Side chains at the interface with a DeoR-type protein

An isoleucine at the end of a helix stood out at this site, with binder side chains gathered around it. It belonged to the target, an HTH deoR-type domain-containing protein from Bacillota, and the binder was a four-helix minibinder of 67 residues. All structures and effects on binding here are presumably fair guesses from computation, and none was measured.

Target sequence: MRTKRIDSIEQYILEQKSVSLDTLCEQFAVSKNTIRRDIDTLVKKGTIKKVYGGVTVAEAPPISDVIPFEERHTKYAAEKDAICKIAAGFVKDGDIIYIDTGTTCINMIDYISHKECTIITNSVQVCLKAIPYPNLTLISLPGTLKRETLSFVGNEVIDYLKTYNITKAFMACTGLTIANGLTNATREEYTVKKAVIENSHTHFLLADHTKFGHFSLMTYCPMSQVDHIVTDEMPPQEYCDYCRDNHIEIHY

Starting binder: STYEENKEFLQFILRRMIGPGAERDPRYQTIMRIFDNFNPEDQELLLQLAMEEYRKYFGSDPLEDYQ

That isoleucine, Ile131, shared its helix with Val124, Cys127 and Leu128. The target also offered Leu138, Leu145, Leu150 and Phe152 on strands, and Tyr52, Pro132 and Arg147 in loops. Each candidate was made from the best design so far and compared with it.

It would seem that Ile34Met, in the binder's second helix, left affinity for the target far higher. Isoleucine had rested on target Phe152, whereas methionine also reached Cys127, and binder Leu45 gained a contact with target Arg147. The longer, flexible chain probably filled space that a branched one could not. The edit was carried forward.

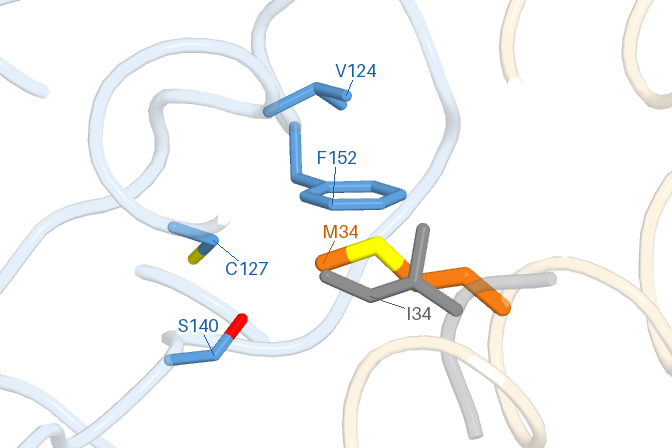
Ile34Met beside target Cys127 and Phe152, with the old side chain gray, the new one orange and target residues blue. Throughout, dashed lines are the polar contacts of just the one model drawn; the text counts only contacts that most of the models share.

Predicted affinity after Ile18Arg, in the first helix, stood below that of the best design so far. Isoleucine had packed against target Ile131, but arginine only grazed it, Pro132 and Pro134. The binder shifted, its Met17 lost Ile131, and its Glu52 came near the like-charged target Glu70. A charged group presumably suited this nonpolar patch poorly.

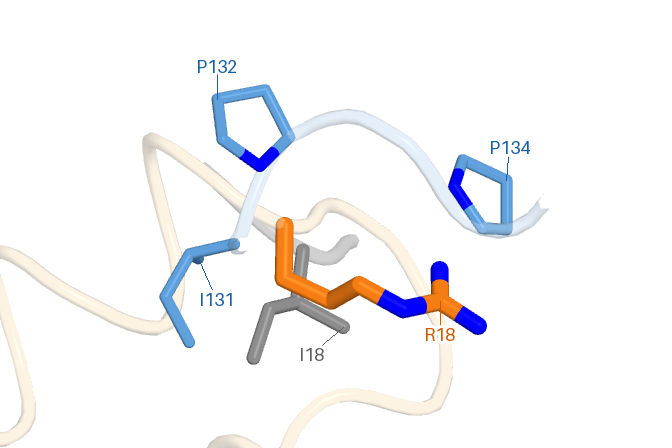
Ile18Arg near target Ile131, Pro132 and Pro134.

With Ile31Leu in the second helix, the modelled binder appeared to fall far short of the best design so far. Leucine kept the contacts with target Leu128 and Ile131 but lost Cys127. The two side chains are isomers, so shape, more than greasiness, seemed to matter here.

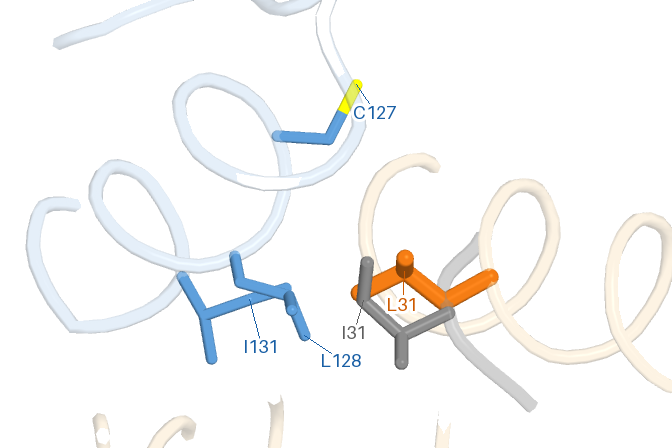
Ile31Leu with target Cys127, Leu128 and Ile131.

The predicted status of Leu46Glu, in the third helix, was greatly diminished affinity. Leucine had lain against target Leu128, and with glutamate the binder could no longer be placed reliably. Burying a carboxylate beside hydrocarbon is costly, which may have added to the loss of leucine's fit.

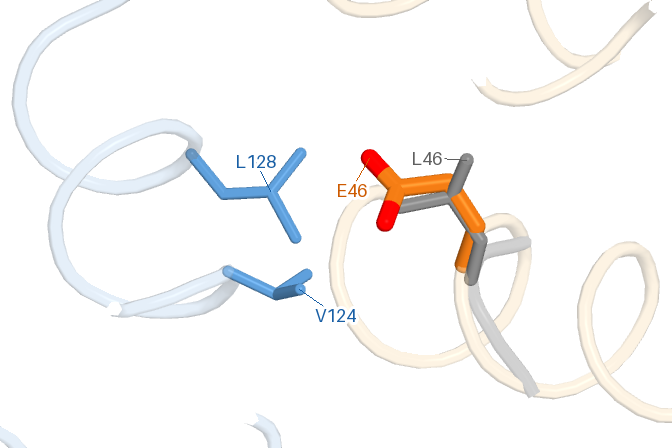
Leu46Glu, laid onto the earlier design's pose, with target Val124 and Leu128.

Leu14Gln in the first helix and Tyr66Phe in the fourth would together seem to have left predicted affinity far lower. Glutamine still touched target Ile131, as leucine had, and neither residue at binder position 66 held a steady contact. Binder Met34 even gained target Val124, so the contacts did not explain the drop. A polar amide beside Ile131 was a plausible cause, but the edits were not separated.

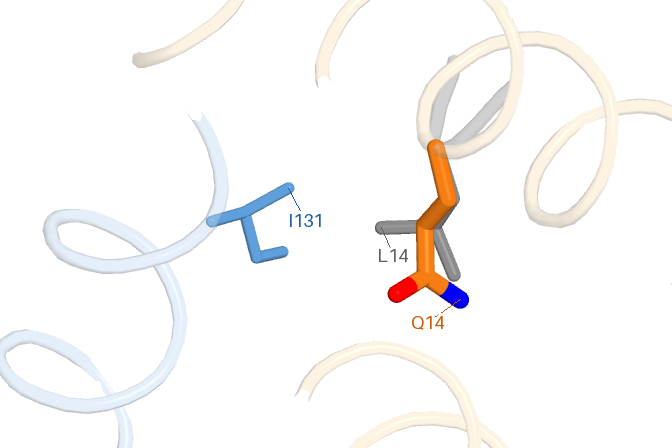
Leu14Gln next to target Ile131.

After Leu46Lys and Glu64Gln, computed affinity stood far below that of the best design so far. Binder Glu64, in the fourth helix, had made no lasting contact, while Leu46 had packed on target Leu128. No dependable binding arrangement emerged. Suspicion fell on the lysine, given the earlier glutamate, although the pairing left this unproven.

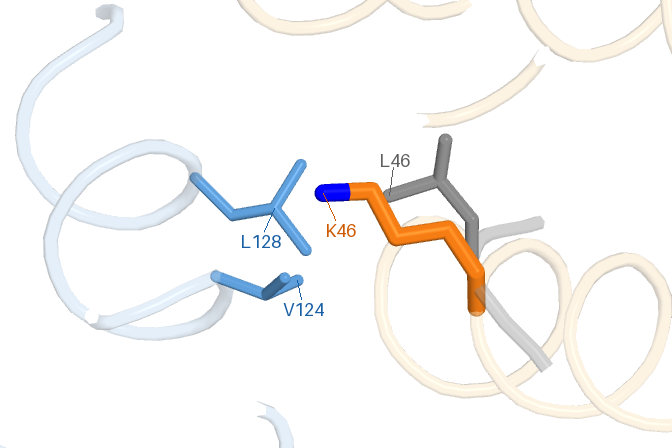
Leu46Lys with target Val124 and Leu128.

With Ile31Lys and Leu46Ile in place, the binder was predicted to underperform the best design so far by a wide margin. Both original residues had met target Leu128, and Ile31 had also touched Cys127 and Ile131. The candidate's position on the target became uncertain. A charge among nonpolar neighbours, a change in branching, or both could have been responsible.

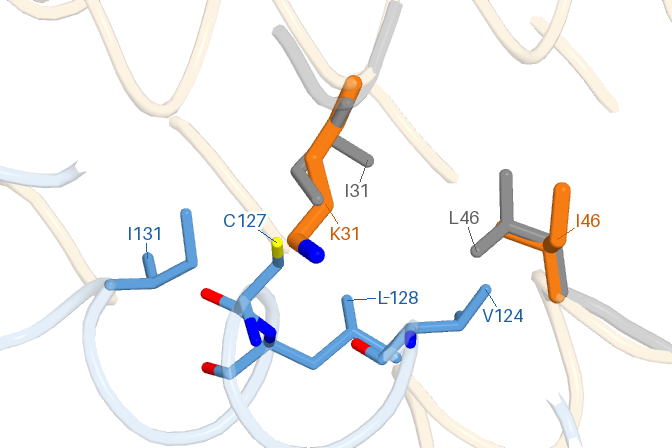
Ile31Lys and Leu46Ile, laid onto the earlier design's pose, with target Val124, Cys127, Leu128 and Ile131.

For Thr2Lys with Leu49Met, the prediction was sharply diminished affinity. Binder position 2, at the start of the first helix, had no stable contact either way. In the third helix, Leu49 had by then rested only on target Leu150, and methionine added Val124, Gln125 and Leu128. Touching more of the target was thus no guarantee of improvement, and the contacts left the loss unexplained.

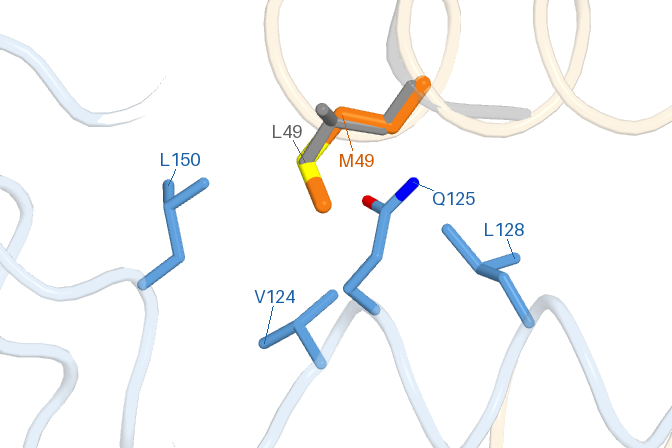
Leu49Met among target Val124, Gln125, Leu128 and Leu150.

It would seem that Arg27Ile with Leu45Phe left computed affinity far lower. Binder Arg27, in the second helix, had hydrogen-bonded to the backbone of target Ile131 and Tyr133 while packing against Ile131, Pro134 and Leu138. Binder Leu45, in the third, had met target Arg147 and Leu150. The candidate found no trustworthy placement. Isoleucine's side chain cannot donate hydrogen bonds, but the bulkier phenylalanine may also have contributed.

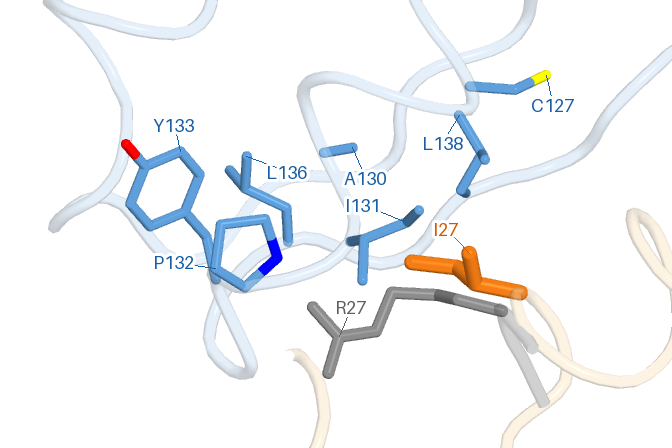
Arg27Ile near target Ile131, Tyr133 and Leu138.

Expected affinity after Phe38His, in the loop between the second and third helices, stood far below that of the best design so far. Histidine touched target Leu145 and Phe152, just as phenylalanine had. The partners were unchanged, but a smaller, more polar ring presumably covered them less well.

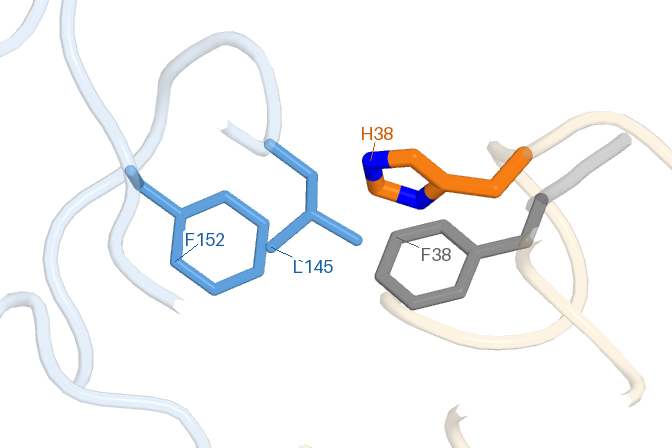
Phe38His against target Leu145 and Phe152.

With Arg27Tyr in place, the modelled binder appeared much weaker than the best design so far. Its placement was unreliable, so no new contacts could be read. Tyrosine can donate a hydrogen bond, but its rigid ring probably could not reproduce arginine's reach to the target backbone at Ile131 and Tyr133.

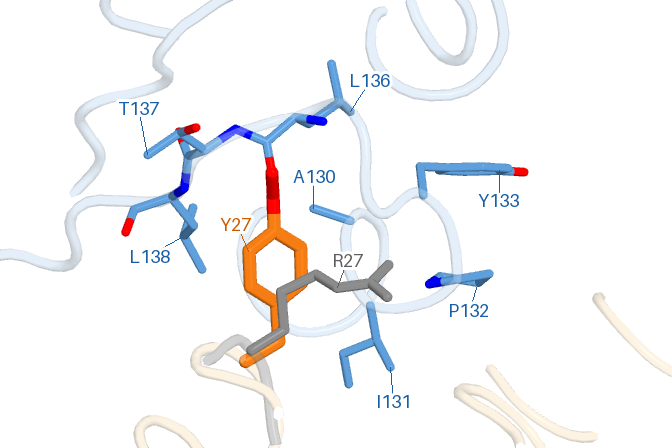
Arg27Tyr near target Ile131, Tyr133 and Leu138.

The status of Leu46Ile on its own was a steep fall in predicted affinity. Where leucine had packed on target Leu128, isoleucine merely brushed it and Val124. Binder Arg27 also lost target Leu138, and binder Phe38 lost Leu145. Since even this nonpolar replacement fared poorly, the position seemed to need leucine's shape as well as its lack of charge.

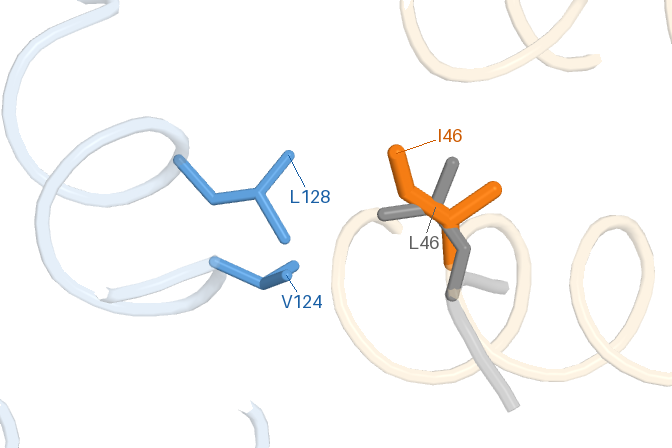
Leu46Ile with target Val124 and Leu128.

It would seem that Phe38Ser left modelled affinity far lower. Serine made no lasting contact where phenylalanine had covered target Leu145 and Phe152. Taken with the histidine result, this suggested a need for a large nonpolar side chain in the binder's loop.

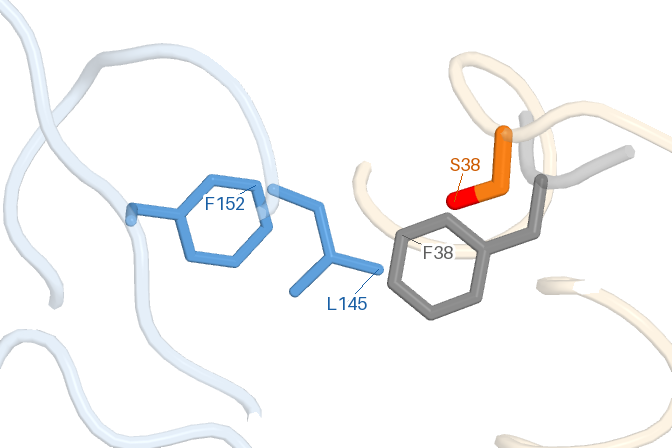
Phe38Ser near target Leu145 and Phe152.

Predicted affinity after Asp42Leu and Gln48Glu, both in the third helix, stood about level with that of the best design so far. Leucine kept aspartate's contact with target Leu145 but gave up its salt bridge to Arg147, and binder position 48 remained without a steady partner. Binder Met34 gained target Val124, while binder Leu45 lost Arg147. The bridge was apparently dispensable in this combination, or its loss was offset. Neither edit was kept.

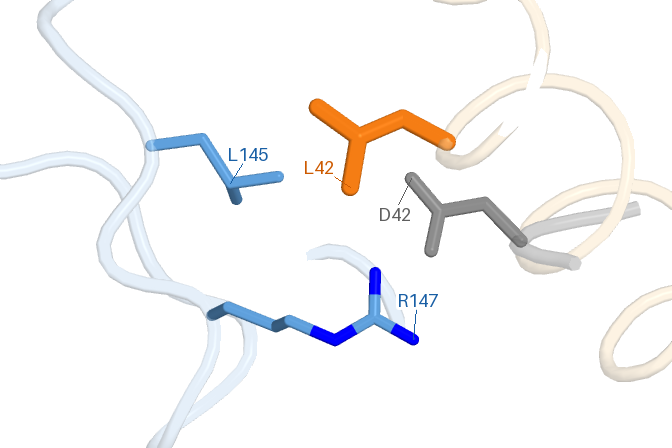
Asp42Leu with target Leu145 and Arg147.

With Arg27Val in place, the binder was expected to fall well short of the best design so far. Valine packed on target Ile131 and Leu138, but the backbone hydrogen bonds and the Pro134 contact were gone. Binder Ile31 also lost target Cys127, and binder Glu52 approached target Glu70. Nonpolar packing apparently could not substitute for arginine's hydrogen bonds.

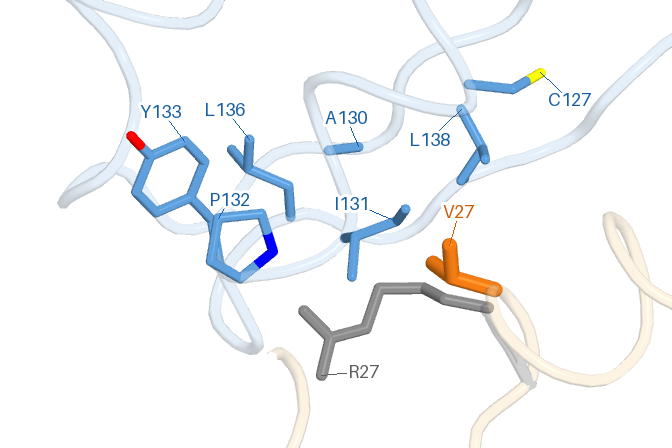
Arg27Val near target Ile131, Tyr133 and Leu138.

For Phe9Met with Thr30Ile, the prediction was improved affinity. In the first helix, Phe9 had touched target Tyr52 in the starting design but no longer did so steadily, and methionine restored that contact. In the second, Thr30 had only skimmed target Ser140, whereas isoleucine packed on both Ser140 and Leu138. Either gain in packing could have helped, and both edits were carried forward.

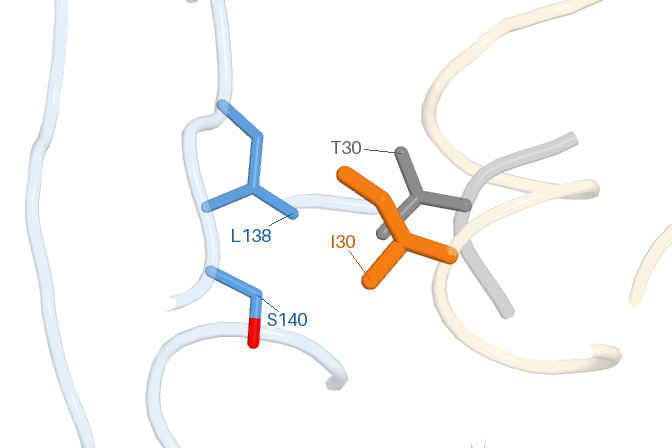
Thr30Ile against target Leu138 and Ser140.

It would seem that Asp42Trp left predicted affinity lower. Tryptophan packed on target Leu145 and Arg147 in place of aspartate's Leu145 contact and salt bridge, and binder Met34 gained target Val124. The leucine candidate had lost the same bridge without a clear penalty, so the bulk of the ring may have been the problem.

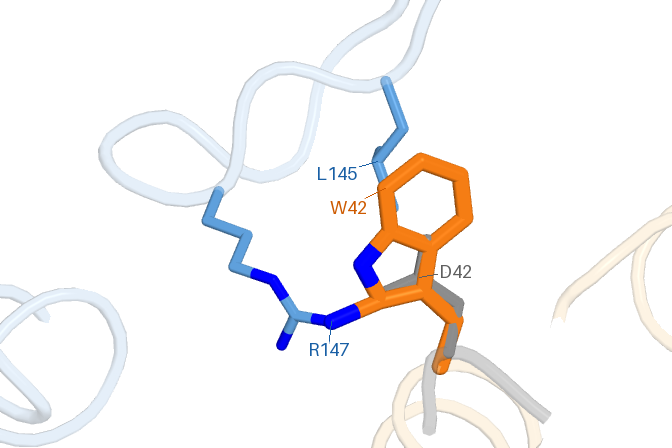
Asp42Trp with target Leu145 and Arg147.

The best design overall carried Ile34Met, Phe9Met and Thr30Ile. It had a confidently modelled interface and was predicted to bind far better than the starting design.

Final binder: STYEENKEMLQFILRRMIGPGAERDPRYQIIMRMFDNFNPEDQELLLQLAMEEYRKYFGSDPLEDYQ

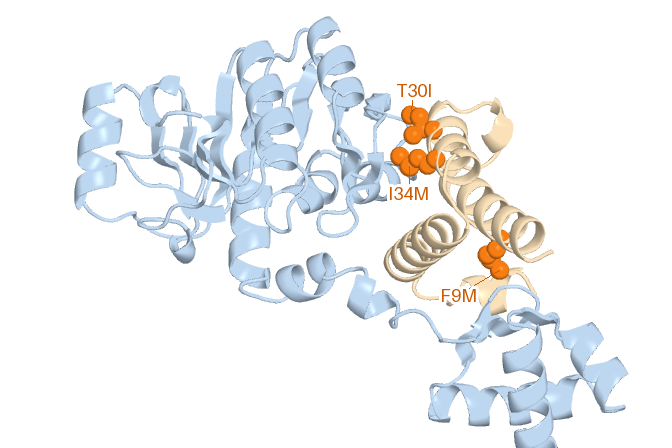
The final complex, with the target pale blue, the binder pale orange and the side chains that differ from the start as orange spheres.

The predictions favored closely fitted nonpolar side chains along the target helix: isoleucine at binder position 31, leucine at 46 and methionine at 34, spanning target Cys127 and Phe152. They also favored phenylalanine at 38 over target Leu145 and Phe152, isoleucine at 18 beside Ile131, and arginine at 27 to hydrogen-bond to the target backbone. Methionine at 9 and isoleucine at 30 were supported only as a pair, and the case for leucine at 14 and 49 also rested on paired edits. Position 42 seemed more forgiving, though not of tryptophan. What the predictions argued against was charge or polarity on the nonpolar patches, replacing Arg27, and assuming that leucine and isoleucine were interchangeable.